The site on coactosin-like protein poses a mixed chemical problem: a binder must cover a helical face of small, aliphatic and charged residues while also engaging the neighbouring N-terminal loop.

Target sequence: MATKIDKEACRAAYNLVRDDGSAVIWVTFKYDGSTIVPGEQGAEYQHFIQQCTDDVRLFAFVRFTTGDAMSKRSKFALITWIGENVSGLQRAKTGTDKTLVKEVVQNFAKEFVISDRKELEEDFIKSELKKAGGANYDAQTE

Starting binder, a 92-residue minibinder: SNEDLKEGIEYLKDLAAELRELLKSDSKEDIKLKVKEMKNFLEELDKVAGGGIFVEMFREWKKLENSVDKKEISKELDKQEKEAEKLEKANQ

Here is the predicted structure of the unmutated complex.
Amino acid sequence: MATKIDKEACRAAYNLVRDDGSAVIWVTFKYDGSTIVPGEQGAEYQHFIQQCTDDVRLFAFVRFTTGDAMSKRSKFALITWIGENVSGLQRAKTGTDKTLVKEVVQNFAKEFVISDRKELEEDFIKSELKKAGGANYDAQTE
Amino acid sequence: SNEDLKEGIEYLKDLAAELRELLKSDSKEDIKLKVKEMKNFLEELDKVAGGGIFVEMFREWKKLENSVDKKEISKELDKQEKEAEKLEKANQ
Repeated sequence: MATKIDKEACRAAYNLVRDDGSAVIWVTFKYDGSTIVPGEQGAEYQHFIQQCTDDVRLFAFVRFTTGDAMSKRSKFALITWIGENVSGLQRAKTGTDKTLVKEVVQNFAKEFVISDRKELEEDFIKSELKKAGGANYDAQTE
Repeated sequence: SNEDLKEGIEYLKDLAAELRELLKSDSKEDIKLKVKEMKNFLEELDKVAGGGIFVEMFREWKKLENSVDKKEISKELDKQEKEAEKLEKANQ
């Protein structure tokens, strides 16, 4: 059965993370059978990382605060996590399903496809987002 | 692997079946999105299966990527079905 996405529910989760007044800094999108639906959400980045295990595939929309006390910036990332024990078919499906997720998650500074937990470390992601410089200001104005 | 190839062909059939249903509708946007999904899946599947097995099918769907020409899409679906059957027999 071809993958579907609950666009309304997933858009609501995306908007929650973009809301400046929300304490929620990340949401996941998970598979419920053949349908991508909102998963978990949270205010602590480490709780997101804890969900990214070797047998899991998911997408996440995450807000990072970069810069110093005088020039803080919010930057958003789309993260596709594909655990190392995920089958070849599921890996191919997940790589394809980014197309469906991007119909809902439209504004972010950079996307990442990650299978190594070291690449999920907050400092690594922030460093990669800093390299995307120009897009940072565009994401800030949203 | 042979199991990845088998499962990939089965999913390819699922995408094709959905696209055939969409061709019965007037939703050009849904058709266009499904063609893009077909193209992208073939590219990802070829990375997993290796050997360039799906490259020609990928190229054909890429030519159709922005098309809503139902006749040309139906022709490519028929061609893909025959190619998938050949791949299944060769893998037995």

The binder's first helix lies along target M1 to K4 and reaches L89 and K93, while its second follows the target helix from G88 to E103. All structures, and all gains, losses and neutral effects, are computational estimates rather than measurements. Mutations are always in the binder, and each variant is compared with the parent, the best design up to that point.

## Variant 1

G8->V + E18->S alters a glycine that grazes target L89 and a glutamate that contacts target A2 and forms a salt bridge with K4. The short version: likely much worse binding. No reliable complex emerges. Serine cannot keep the charge pair and valine may crowd the interface, but the two effects are not separable.

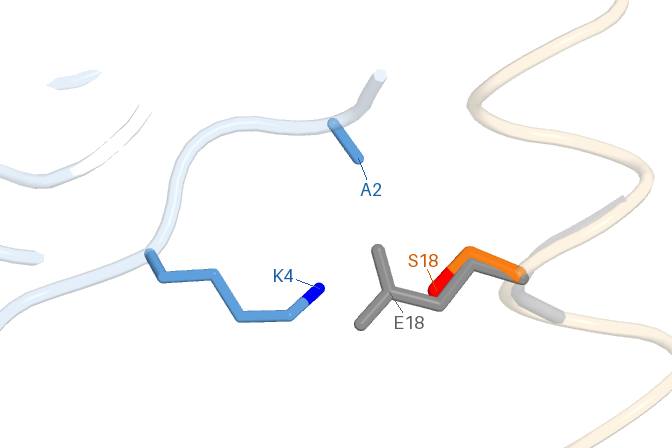
E18->S near target A2 and K4, with the variant overlaid on the parent's pose (old side chain gray, new orange, target residues blue). In every panel, a dashed line is a polar contact in that particular model; a bond that most other predictions lack is treated as absent in the text.

## Variant 2

In E37->H + V48->I, the original residues rest against target L100 and G88, respectively. The complex is predicted to form far less readily, and its geometry is uncertain. A polar ring may fit poorly beside the leucine, or the larger isoleucine may lack room over the glycine.

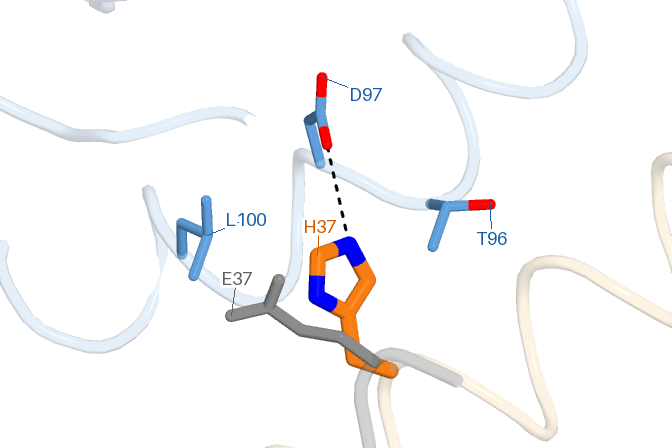
E37->H with target T96, D97 and L100.

## Variant 3

E18->D + K75->A shortens the acid that meets target A2 and K4, and removes a helix 4 lysine with no stable target contact. The modelled interaction benefits greatly. D18 keeps the K4 salt bridge but leaves A2. The shorter side chain may hold the charge pair at less cost in flexibility, although an indirect contribution from A75 is possible. Both mutations pass into the new parent.

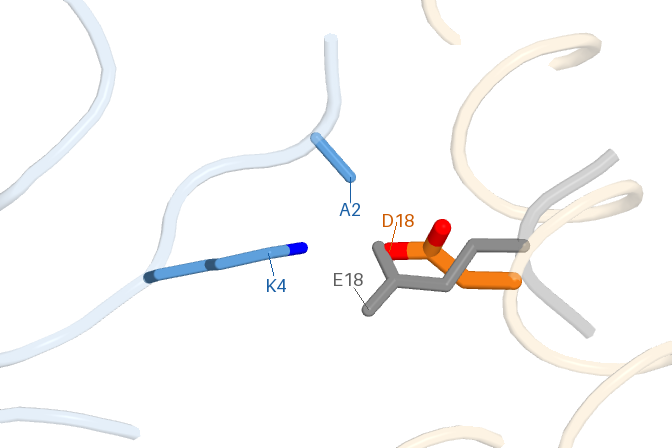
E18->D with target A2 and K4.

## Variant 4

Y11->K + L15->M replaces a tyrosine that contacts target A2 and K93 and hydrogen-bonds to T3, including its backbone, along with a leucine that brushes A2. Predicted binding strength is far below the parent's, with no dependable placement. Loss of the ring and hydroxyl is a plausible cause, perhaps compounded by a positive charge near target K93.

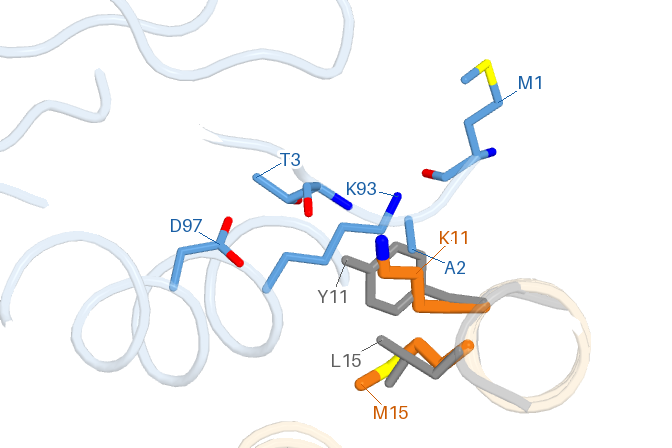
Y11->K + L15->M overlaid on the parent's pose, with target M1, A2, T3, K93 and D97.

## Variant 5

L42->A + E72->K changes residues in helices 2 and 4, neither in sustained contact with the target. In brief, binding is likely unchanged. The new side chains also stay clear of the target, which probably explains the tolerance, although binder N40 gains a contact with target T96. The parent is retained.

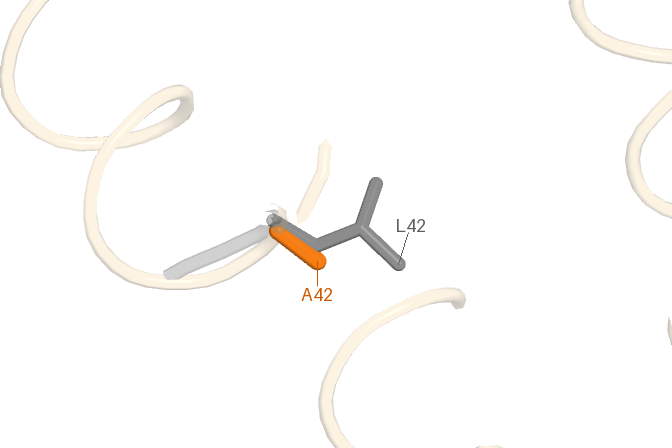
L42->A, with no target residue close enough to draw.

## Variant 6

G8->E + Y11->I affects the glycine at the edge of target L89 and the tyrosine that spans target A2, T3 and K93. The complex is expected to form much less readily, and no convincing arrangement is found. Isoleucine cannot supply the hydrogen bonds to T3, and glutamate may be too large for position 8.

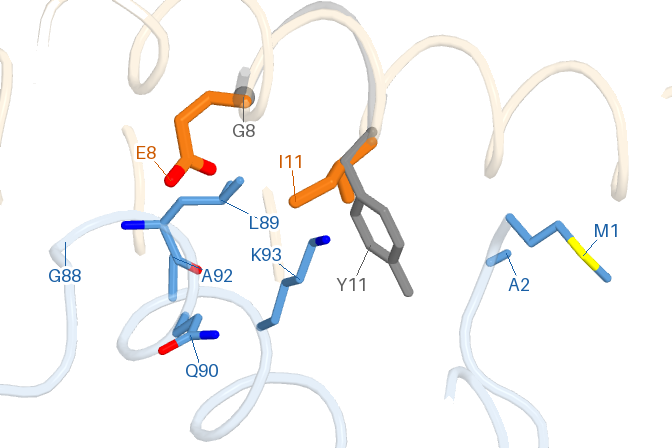
G8->E + Y11->I overlaid on the parent's pose, with target residues including A2, L89 and K93.

## Variant 7

K36->E + E44->W replaces a lysine lying against target T99 and a glutamate lying over target A92 and G95. The computed interaction suffers severely, leaving the binding mode unresolved. Tryptophan may be too bulky where the helices approach closely, and the charge reversal may bring an acid too near target E103.

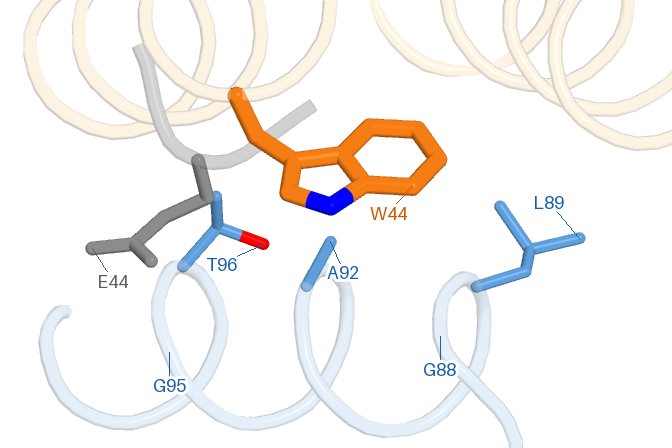
E44->W with target G88, L89, A92, G95 and T96.

## Variant 8

D18->E + F41->H restores the longer acid opposite target K4 and changes a phenylalanine that covers target L89, A92 and T96, with a backbone hydrogen bond to T96. Predicted binding is much weaker than the parent's, and the complex is poorly defined. The starting design docks with E18, so the polar histidine on a largely nonpolar patch is the likelier disruption, though the reversion may add to it.

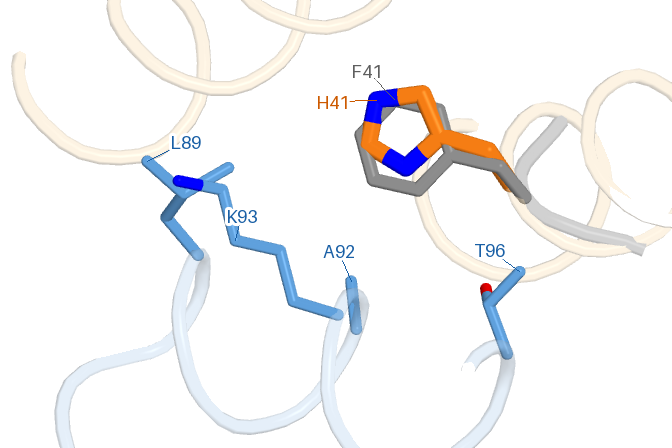
F41->H overlaid on the parent's pose, with target L89, A92, K93 and T96.

## Variant 9

In D14->E + R59->N, the aspartate touches target M1 and A2 and hydrogen-bonds to the M1 backbone, while the arginine has no lasting target contact. The short version: likely worse binding. E14 keeps both M1 interactions but loses A2, and the salt bridge from binder D18 to target K4 disappears. The extra methylene may shift the target's N-terminal loop.

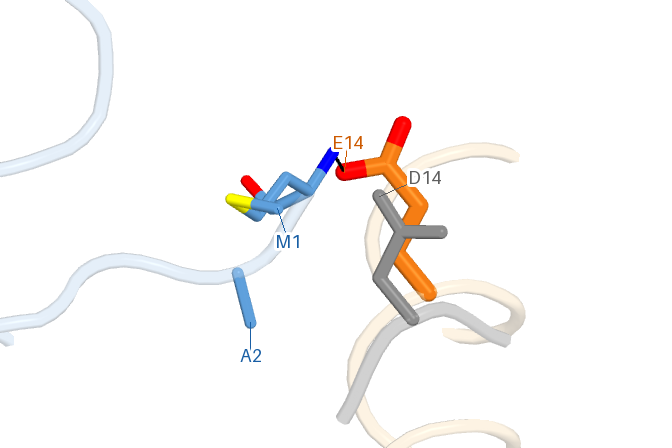
D14->E with target M1 and A2.

## Variant 10

K36->R + E37->K changes neighbours that contact target T99 and L100, respectively. The complex is predicted to form far less readily, with no trustworthy orientation. Lysine may suit the surface around L100 poorly, though the bulkier head of arginine could also interfere.

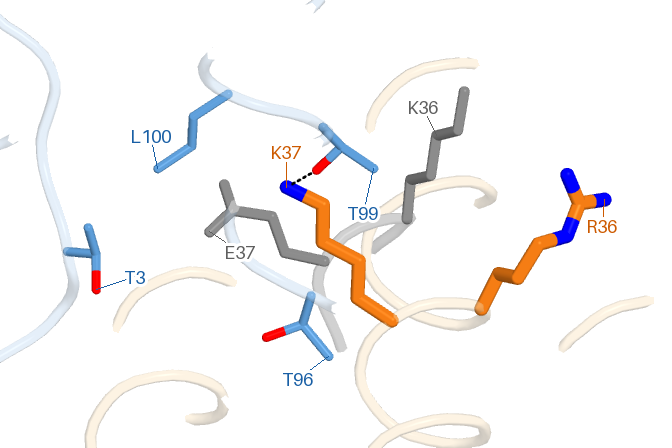
K36->R + E37->K with target T3, T96, T99 and L100.

## Variant 11

L15->I + F41->S alters the leucine at the fringe of target A2 and the ring covering target L89, A92 and T96. The modelled interaction suffers greatly, and docking is inconclusive. Serine probably leaves that patch uncovered, while β-branched isoleucine may also strain helix 1.

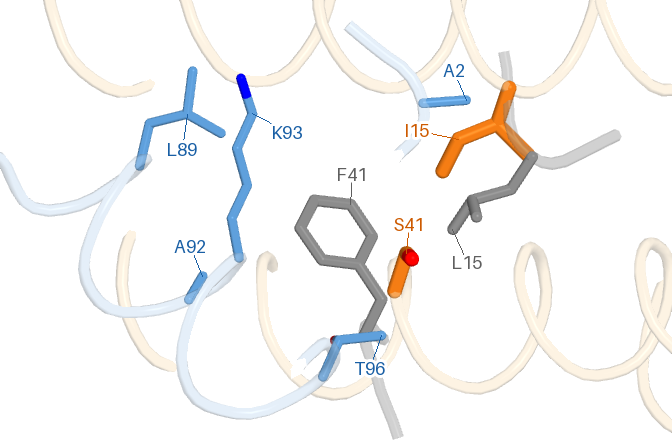
L15->I + F41->S with target A2, L89, A92, K93 and T96.

## Variant 12

E37->L + E65->D replaces the glutamate against target L100 and a loop glutamate with no persistent target contact. Predicted binding strength is higher than the parent's. L37 reaches target T96 and T99 as well as L100, although binder F41 loses its backbone hydrogen bond to T96. D65 remains off the interface, so the gain probably comes from leucine meeting the threonine methyl groups and L100 without burying a charge. Both mutations are carried forward.

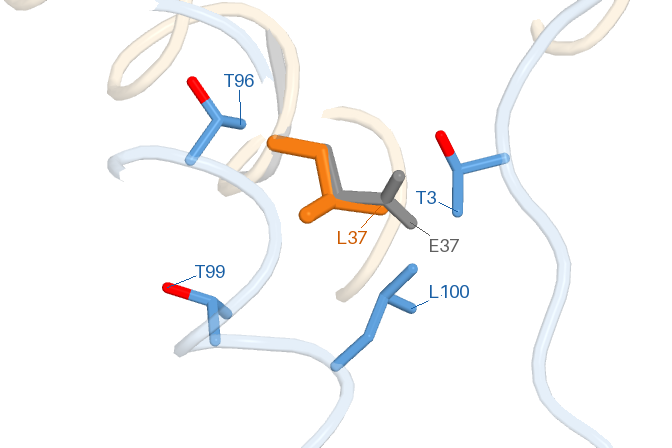
E37->L with target T3, T96, T99 and L100.

## Variant 13

D18->N + L37->M changes the partner of target K4 and the leucine set among target T96, T99 and L100. In brief, binding is likely worse. M37 keeps all three contacts, whereas N18 touches A2 and forms no salt bridge. The missing charge is the more evident explanation, though methionine's flexibility may also carry a cost.

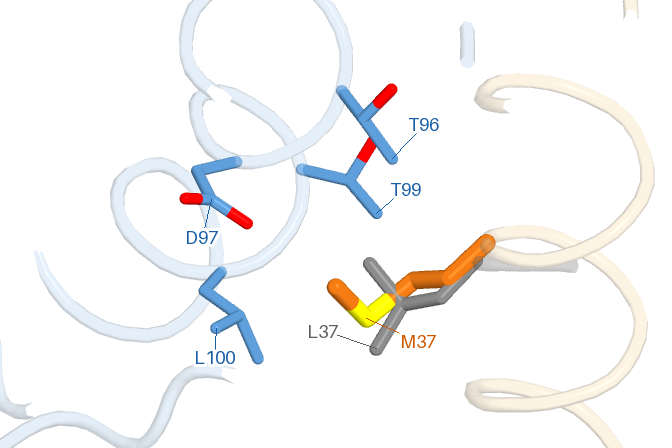
L37->M with target T96, D97, T99 and L100.

## Variant 14

Y11->N + D14->N alters the residues that hydrogen-bond to target T3 and M1, respectively, and share contact with A2. The complex is expected to form much less readily, and the binder cannot be placed with confidence. N11 is probably too short to stand in for tyrosine, and N14 removes a negative charge near the target's amino terminus.

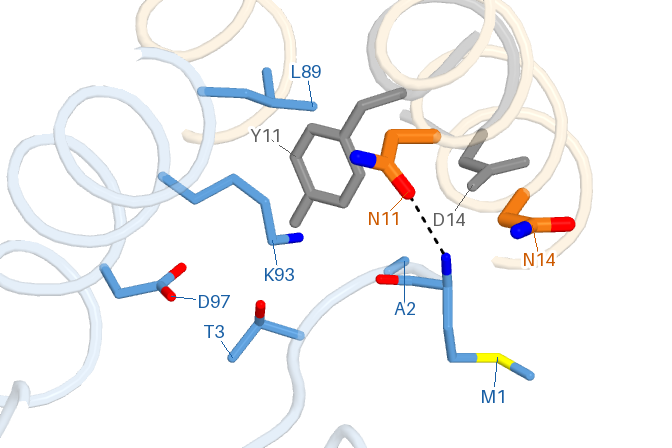
Y11->N + D14->N with target M1, A2, T3, L89, K93 and D97.

## Variant 15

Y11->F + L33->Y removes the hydroxyl that bonds to target T3 and enlarges a leucine touching target E103. The computed interaction suffers heavily, with no well-defined complex. The ring alone may be insufficient at position 11, but crowding by Y33 could also account for the loss.

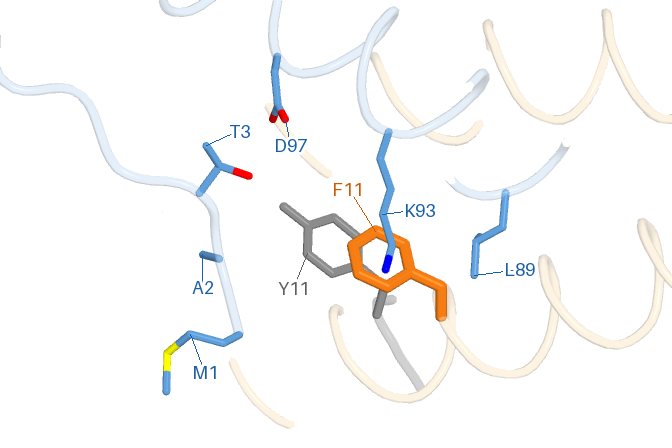
Y11->F with target M1, A2, T3, L89, K93 and D97.

## Variant 16

In E7->M + L45->Q, the glutamate lies against target L89 and the leucine only skims target A92. Predicted binding strength is about level with the parent's. M7 keeps the L89 contact and Q45 meets A92 more fully, while binder Y11 and V48 gain contacts with target L89 and R91, respectively. The contacts do not explain the lack of benefit, and the parent is retained.

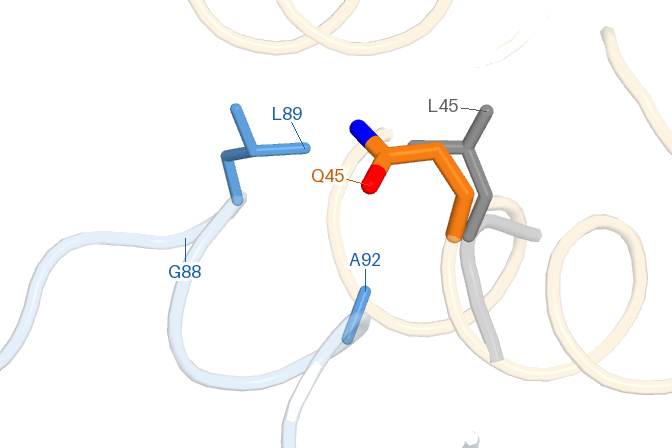
L45->Q with target G88, L89 and A92.

## Variant 17

E44->Q + V48->N puts amides in place of the glutamate over target A92 and G95 and the valine over target G88. The short version: likely no change. Both positions keep their contacts, and binder D4 now touches target G88 and hydrogen-bonds to its backbone. Size may matter more than polarity against these small residues. Neither mutation is adopted.

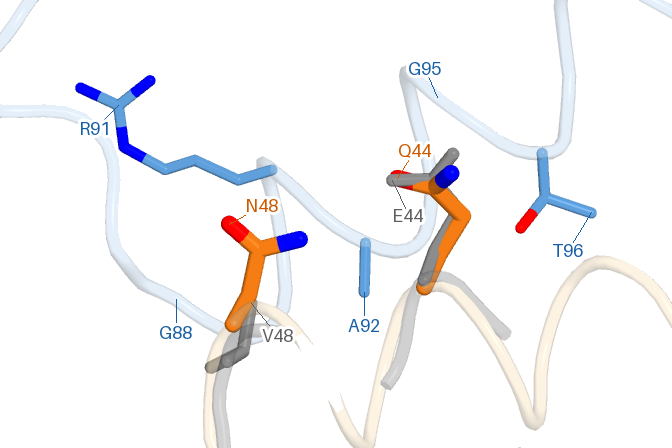
E44->Q + V48->N with target G88, R91, A92, G95 and T96.

## Final design and preferences of the site

Variant 12, carrying E18->D + E37->L + E65->D + K75->A, is the best overall. Its interface is modelled with confidence, and it is predicted to bind far better than the starting design.

Final sequence: SNEDLKEGIEYLKDLAADLRELLKSDSKEDIKLKVKLMKNFLEELDKVAGGGIFVEMFREWKKLDNSVDKKEISAELDKQEKEAEKLEKANQ

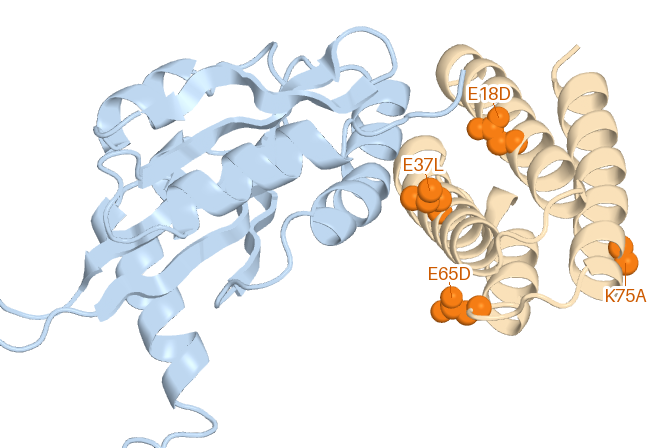
The final complex, with the target pale blue, the binder pale orange and side chains that differ from the start as orange spheres.

Against the target's N-terminal loop, the predictions favor tyrosine at binder position 11, hydrogen-bonded to target T3, and short acids at 14 and 18, meeting the target's M1 backbone and K4. Against the target helix, they favor phenylalanine at 41 over L89, A92 and T96, and leucine at 37 among T96, T99 and L100. Binder L33, K36 and N40 complete this face near target T99 and E103, while positions 7, 44, 45 and 48 appear to accept some changes in polarity.

The predictions disfavor replacing Y11, lengthening or neutralizing the two aspartates, placing histidine or lysine at 37, making 41 polar, and adding bulk at 8 or 44. Because every variant carries two mutations, these preferences are inferred from paired changes and the modelled contacts.